Reshaping a minibinder against a Streptomyces lectin domain

A phenylalanine on one strand of the target offers a binder a broad, oily ring, with loops rich in leucine and proline nearby. It belongs to a ricin-type beta-trefoil lectin domain protein from the Streptomyces griseus group. Every structure and outcome here is computed rather than measured, with effects judged by comparing modelled interfaces.

Target sequence: MILRPFKTLAQRRLFKGVLACAVLTGALQGTAEAAEPAESSGPLPLTFQIRSVEYGECAYPQSGAPHTIRMDPCSATDLSERWFFNPLTSQVTNARAATLGLCMTAELSGLDKTVTMQPCDTSSSYQRWELYTLNGGTYMAVANGSGNVLTPRQEGRDWDTWQIGGPFQRLTFPLL

Starting binder sequence: MDFLLEIEGGTLKEKIELFKEWIEIYEKAYEEMVEKGSDDEAIETVKVLLEMMNNNLEEVESRM

Folding the sequences together gives this model.
């Protein structure tokens, strides 16, 4: 397997100046969904969406165990679409109440590996995630040695991990 | 923008300092939510995240 994560240079970028300039850019269609200056992300700072580039939709864990991942239209107010990345453990958690204390986990078997939310375990490499950049696209790889990446599936289907190479595996992570 | 890419390059010490800043941000968010009477579920979410963040920090610092 030839996938290698790219490490960006250490960057102590402050969040401040950029936010001040880009205010309220979406209000041109008449209604001011020009929301709130929730520039510091409102009630859950430092949370982000996991958005599929190909489908333009956002990932969420289902409320019932084992909390498989699916996608639907992005909503900045939907707590189930708010993810948190822990830089000390590389684990990814979600703000949906039913998943508190759980971590995004790649399954261990087969090539079709459904992603679920499982009790957080810092010793598990199946719960460590890293970003990988290739040809201008960003992927989210599970750091278990497989080289597999989080893989969106069309609406109504469970997301999984697959080897990189599919055109719909590219993701973005808008900060909320 | 991918603020997650900005994090990956740091040393352990740099990540710890960043994490302490994140804890402070969440502590302020918690105080504001309680003061404003925000939804109980959102408050509980922040509380659980803070507990997890503090436990992770304590664990990492105990190994140094």
């Amino acid at each position: 397997m030839i996938l290698r994560p790219f490490k960006t240079l250490a960057q102590r970028r402050l969040f401040k100046g950029v936010l001040a300039c880009a205010v309220l850019t979406g209000a041109l269609q008449g209604t001011a969904e020009a929301a709130e200056p929730a520039e510091s992300s409102g009630p859950l700072p430092l949370t982000f969406q996991i958005r599929s580039v190909e489908y333009g939709e956002c990932a969420y864990p289902q409320s019932g165990a084992p909390h498989t991942i699916r996608m639907d239209p992005c909503s900045a107010t939907d707590l189930s679409e708010r993810w948190f990345f822990n830089p000390l453990t590389s684990q990814v958690t979600n703000a949906r109440a039913a998943t508190l204390g759980l971590c995004m986990t790649a399954e261990l078997s087969g090539l079709d590996k459904t992603v679920t939310m499982q009790p957080c375990d810092t010793s598990s490499s199946y719960q460590r995630w890293e970003l990988y950049t290739l040809n201008g696209g960003t992927y989210m790889a599970v750091a278990n040695g497989s080289g597999n990446v989080l893989t969106p599936r069309q609406e109504g289907r469970d997301w999984d991990t697959w080897q990189i190479g599919g055109p719909f595996q590219r993701l973005t992570f808008p900060l909320l | 923008m991918d603020f997650l890419l900005e994090i990956e390059g740091g040393t352990l010490k740099e990540k710890i300092e960043l994490f302490k800043e994140w804890i402070e941000i969440y502590e302020k968010a918690y105080e504001e939510m309680v003061e404003k009477g925000s939804d109980d579920e959102a408050i509980e979410t922040v509380k659980v995240l803070l507990e997890m963040m503090n436990n992770n920090l304590e664990e990492v610092e105990s190994r140094m």

The binder has 64 residues, forming an opening loop and two helices. Its W22, Y26 and M53 lie against that phenylalanine, the target's F84. Swaps always refer to the binder, and each mutant is made from and compared with the parent, the best design so far.

A quick check on K15F, E41I and L57V: gain, loss or wash? Prediction: a large loss. In the parent, E41 on the second helix rests on the target's A97, while K15 and L57 only graze its L88 region. All three replacements are hydrophobic, but the mutant cannot be placed reliably, so blame cannot be assigned.

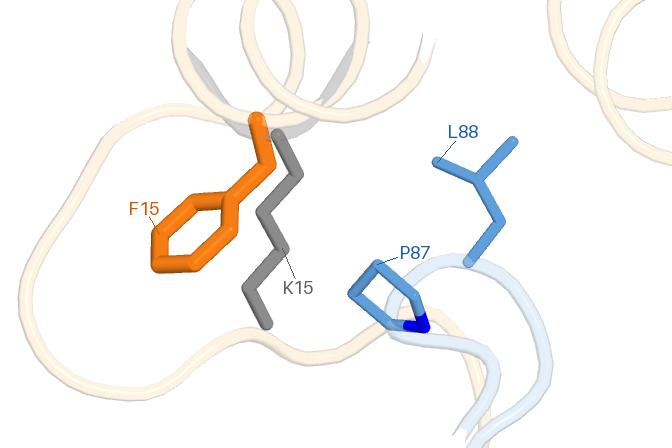
K15F on the parent's pose near target P87 and L88, with the old side chain gray, the new one orange and target residues blue. Here and below, any dashes link polar atoms that lie close in one sampled model; the discussion ignores those that don't recur across predictions.

Consider L4I, T45A and N56A. Do they raise, lower or preserve binding? Prediction: they raise it. In the loop, I4 keeps only target F85, giving up F48, L131 and F173. On the second helix, A45 retains target A95 alone, and A56 forfeits a hydrogen bond to target N86. These thinner contacts do not explain the gain, though smaller side chains may let the binder settle into its altered position. All three carry forward.

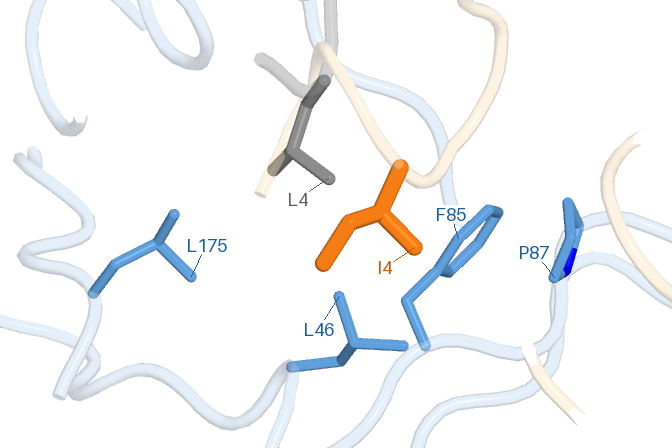
L4I, with the old binder on the new pose, near target L46, F85, P87 and L175.

How do F3H, E41W and M52L alter the interaction? Prediction: it is greatly diminished, with no dependable complex. The parent's E41 now touches target L79 and hydrogen-bonds to the backbone of A97, a bond bulky tryptophan may not reproduce. F3 had also met target L46 and L175, and M52 target T93 and G101, so several causes are possible.

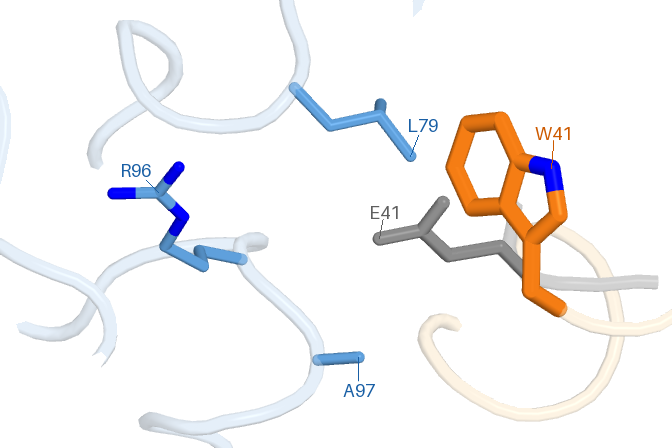
E41W on the parent's pose, beside target L79, R96 and A97.

Is the F3Y, F19P and E41Y mutant an improvement on the parent? Prediction: no, a long step backward, with no trustworthy placement. F19 had covered target N86, P87 and L88, and proline there could disrupt the first helix. The mutant also replaces the hydrogen-bonding glutamate and adds a hydroxyl to the loop's F3.

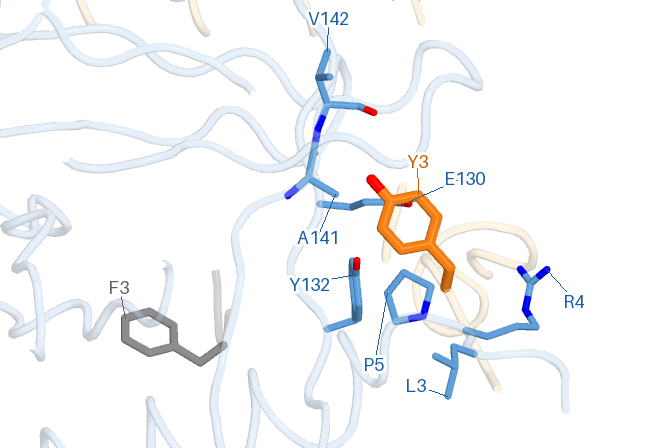
F3Y on the parent's pose, with target residues including L3, R4, P5 and Y132.

Is binding gained or reduced with M1A, A45V and L57I? Prediction: sharply reduced, and the binding position becomes uncertain. M1 had reached target L131, A45 sat against A95, and L57 brushed L88. Valine and isoleucine branch near the backbone and suit helices less well, which may contribute.

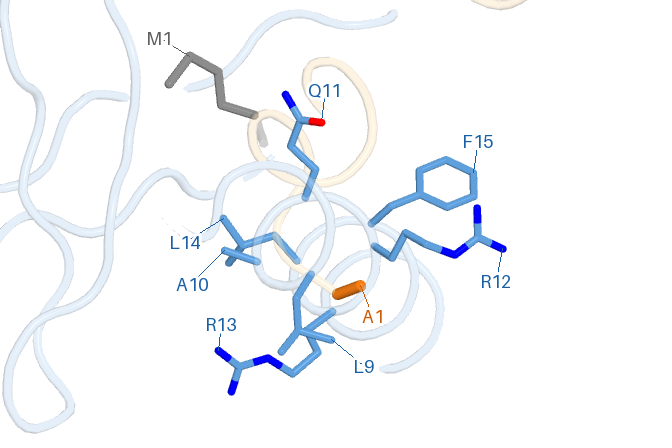
M1A on the parent's pose, beside the target stretch from L9 to F15.

Are F3L, L5S and Y26V expected to enhance or reduce affinity? Prediction: to reduce it greatly, leaving no convincing complex. Y26 on the first helix lies against target P45, L46 and F84 and hydrogen-bonds to the P45 backbone. Valine has neither that reach nor a hydroxyl, making it a plausible culprit, although L5S also removes a leucine from target L131.

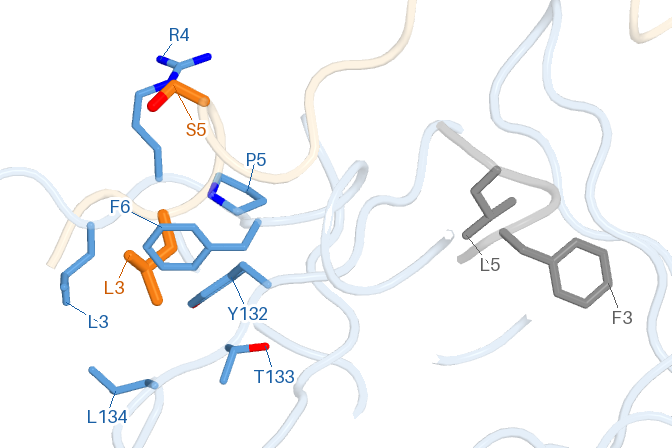
F3L and L5S on the parent's pose, with target residues including L3, F6, Y132 and L134.

Is L49I a gain, a loss or a wash? Prediction: a gain, and it joins the parent. Both side chains reach from the second helix to target F84. The binder repositions and loses a hydrogen bond from its E59 to target T122. The contacts show no clear cause, but isoleucine's shape may fit the ring better.

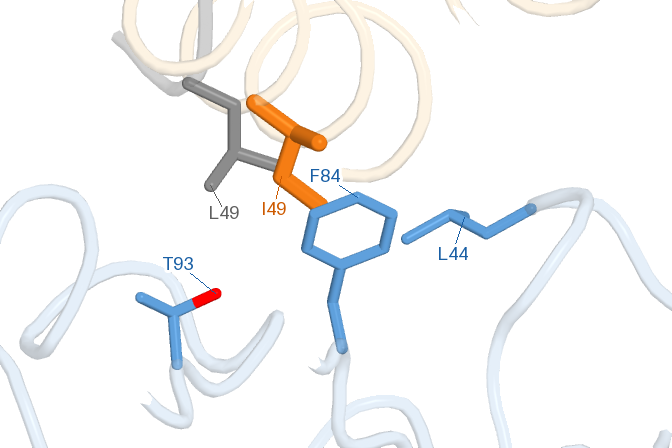
L49I among target L44, F84 and T93.

Consider D2V, F19Y and E41F. Does binding rise, fall or hold? Prediction: it falls steeply, and no reliable arrangement emerges. D2 had touched target L3, and F19 the N86 to L88 stretch. Phenylalanine at 41 cannot make a side-chain hydrogen bond to target A97, though that swap is not isolated.

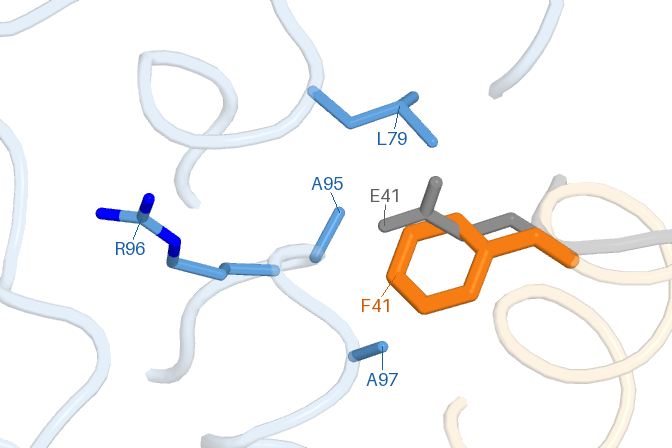
E41F on the parent's pose, near target L79, A95, R96 and A97.

What do M1I, I7F and Y26I do to the interaction? Prediction: they weaken it severely, leaving the placement in doubt. In the parent's loop, M1 merely skims target F173 and I7 has no lasting partner. Suspicion therefore falls on losing Y26, with its ring and its bond to target P45.

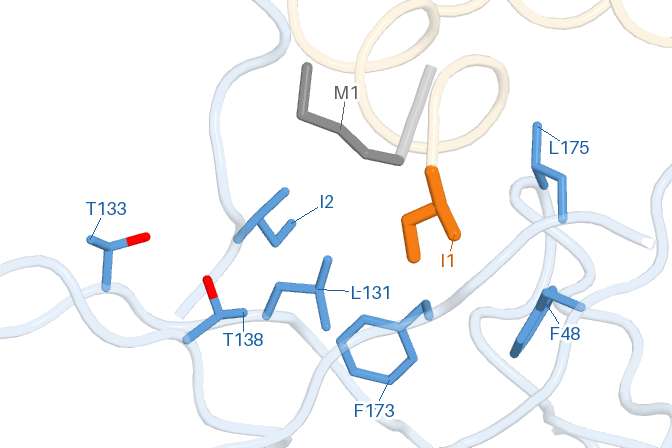
M1I with target residues including I2, F48, L131 and F173.

Does the F3L, L5E and I7L mutant improve on the parent? Prediction: no, it is roughly equal and is not kept. F3 had grazed target I2 and L3, and L5 had met L131. The binder moves, and none of the new side chains holds a contact, suggesting that these loop positions contribute little.

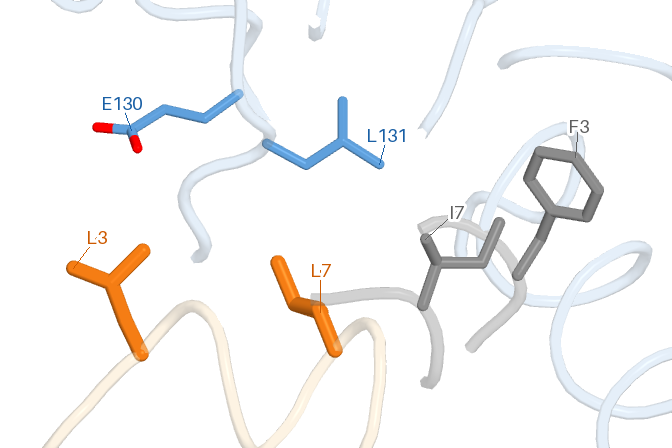
F3L and I7L, with the old binder on the new pose, near target E130 and L131.

Is binding gained or reduced with M33L, A45R and L57Y? Prediction: heavily reduced, without a credible complex. M33 had rested on target P43, and L57 lightly on L88. A45 now nestles against target A95 and L100, a nonpolar spot where long, charged arginine would probably fit poorly.

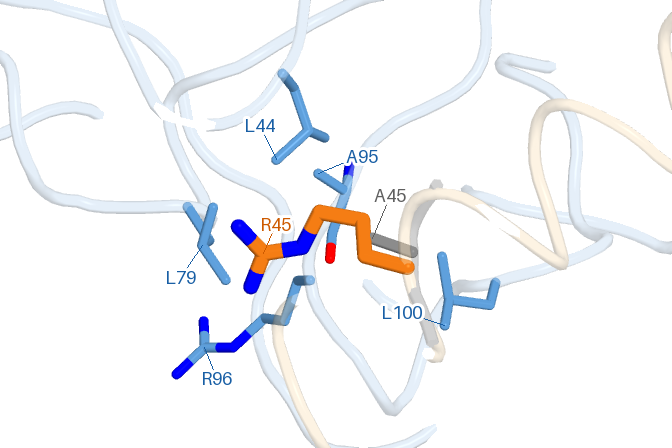
A45R on the parent's pose, near target L44, L79, A95, R96 and L100.

Is I4V expected to enhance or reduce affinity? Prediction: neither, so the parent stays. The shorter valine loses its hold on target F85 as the binder adjusts, which suggests that this loop contact is dispensable.

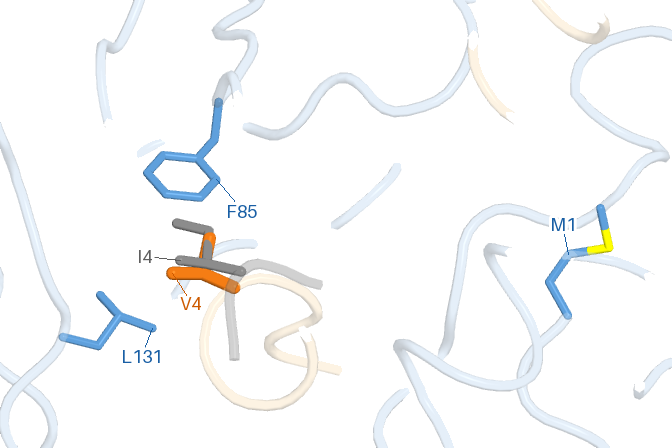
I4V near target M1, F85 and L131.

What about Y26I, A45N and V48F: gain, loss or wash? Prediction: a heavy loss, with no secure placement. The tyrosine's bond to target P45 is again removed. Meanwhile A45 and V48, which both touch target L100, grow larger and could crowd it.

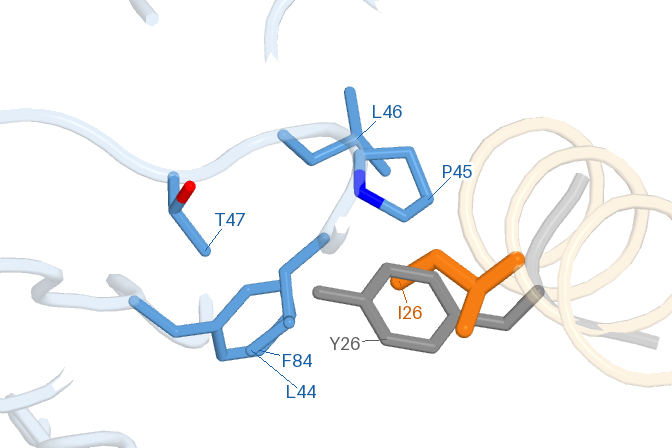
Y26I on the parent's pose, beside target L44, P45, L46, T47 and F84.

Consider I4M, E41D and I49V. Do they raise, lower or preserve binding? Prediction: they lower it greatly. In a shifted complex, M4 reaches target F48, F85, L131 and F173, and V49 still meets F84. The shorter D41, however, scarcely reaches target L79 and A97 and lacks the backbone hydrogen bond. Glutamate's length may matter, as may the bulk at 49, and extra loop contacts do not compensate.

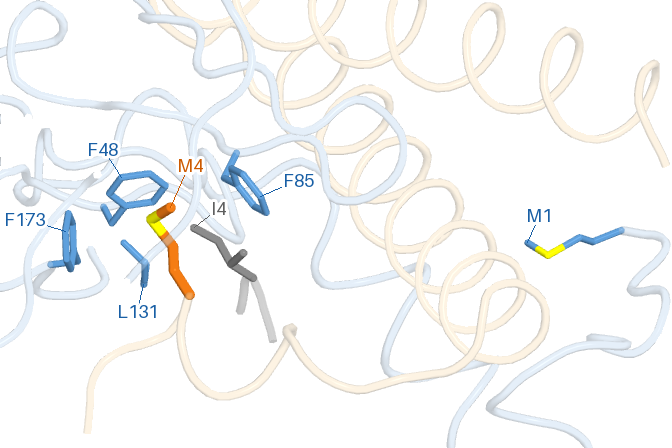
I4M among target M1, F48, F85, L131 and F173.

How do K15L, F19Y and E41R change the interaction? Prediction: it is much diminished, and the binder finds no dependable seat. K15 and F19 had faced target P87 and L88. Arginine at 41 reverses the charge and cannot accept a hydrogen bond as glutamate can, one possible cause among the three.

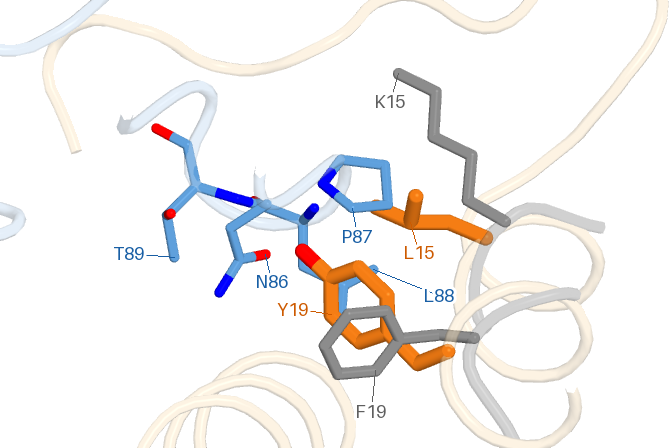
F19Y and K15L on the parent's pose, beside target N86, P87, L88 and T89.

Is the E6D, A45Q and V48T mutant better than the parent? Prediction: no, far worse, with its position unresolved. E6 had touched target F6. The other swaps put polar groups where A45 and V48 met target L100, probably a poor match for leucine.

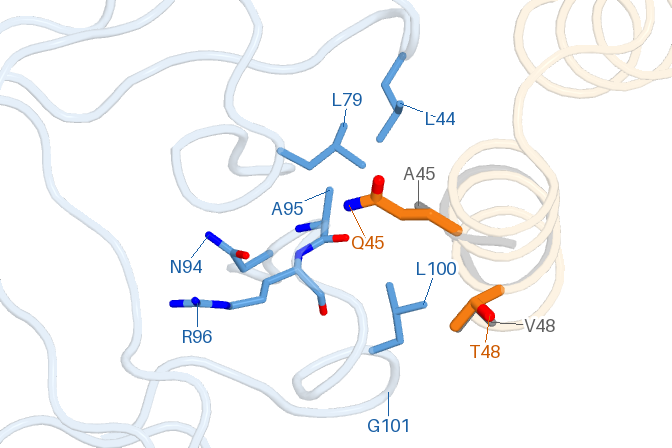
A45Q and V48T on the parent's pose, with target residues including L44, A95, R96 and L100.

Is binding gained or reduced with D2S, F19Q and M33F? Prediction: gained, and all three are kept. Q19 stays against target P87 and L88 and adds a hydrogen bond to N86, pairing amide with amide. F33 meets target L44 where methionine met P43, while S2 leaves target L3 and brushes L175. As the binder moves, its I7, L18 and I25 pick up target L131, P87 and L46 respectively, and its V46 leaves L44. The new bond is an appealing explanation, but the credit is shared.

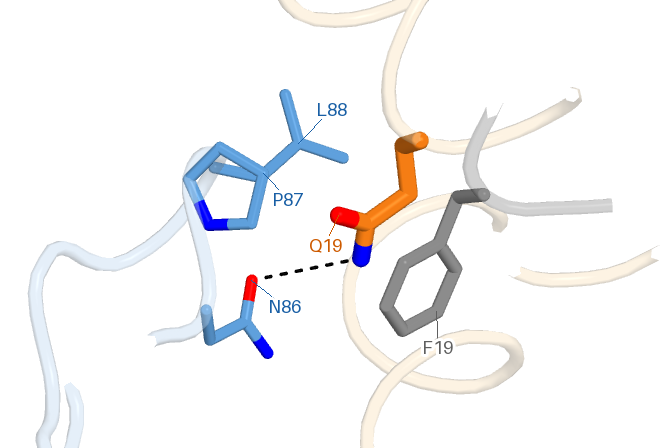
F19Q beside target N86, P87 and L88.

Are F3L, E8N and K15V expected to enhance or reduce affinity? Prediction: to enhance it, and they carry forward. Where lysine only skimmed target P87 and L88, V15 settles against both and against K7, plausibly because compact, nonpolar valine suits that surface. Position 3 releases target L175, and position 8 has no regular partner before or after. With the accompanying shift, the binder's I7 leaves target L131 and its Q19 leaves P87.

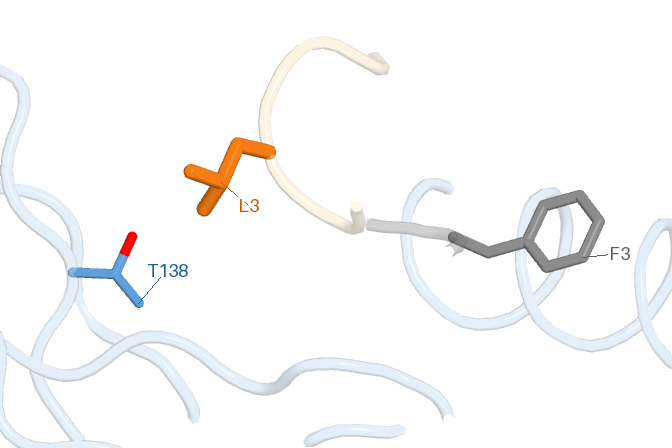
F3L, with the old binder on the new pose, near target T138.

Is I16G a gain, a loss or a wash? Prediction: a loss, so the parent stands. Either residue only grazes target L88, and the repositioned Q19 even regains target P87. The contacts do not explain the decline, but glycine may loosen the first helix.

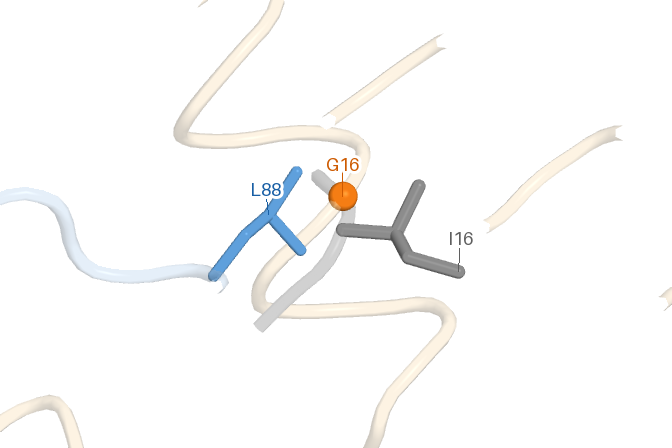
I16G near target L88.

The best design overall is that last parent, carrying D2S, F3L, L4I, E8N, K15V, F19Q, M33F, T45A, L49I and N56A. It is predicted to bind far better than the start, with a confidently modelled interface.

Final binder sequence: MSLILEINGGTLKEVIELQKEWIEIYEKAYEEFVEKGSDDEAIEAVKVILEMMNNALEEVESRM

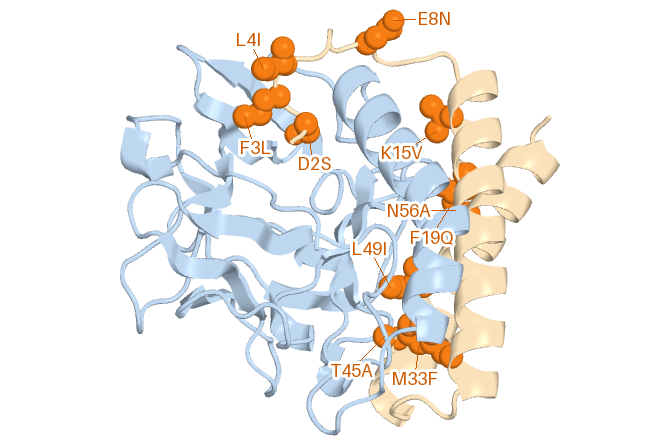
The final complex, with the target pale blue, the binder pale orange and side chains that differ from the start as orange spheres.

What does this target want from a binder? The predictions favor a hydrophobic center carried by the helices, with W22, Y26, I49 and M53 around target F84, and Y26 also bonding to the P45 backbone. They favor nonpolar side chains at 25, 29 and 33 along target L44 and P45, and at 15, 18, 56, 57 and 60 around target P87 and L88. Small A45 and V48 suit target A95 and L100. Polar partners complete the modelled interface: Q19 with target N86, E41 with the A97 backbone, and E14 in a salt bridge with target R12.

The predictions count against replacing Y26 or E41 and against enlarging A45, although those swaps always came with others. They also disfavor glycine at 16, and offer little reason to pursue more contacts from the opening loop.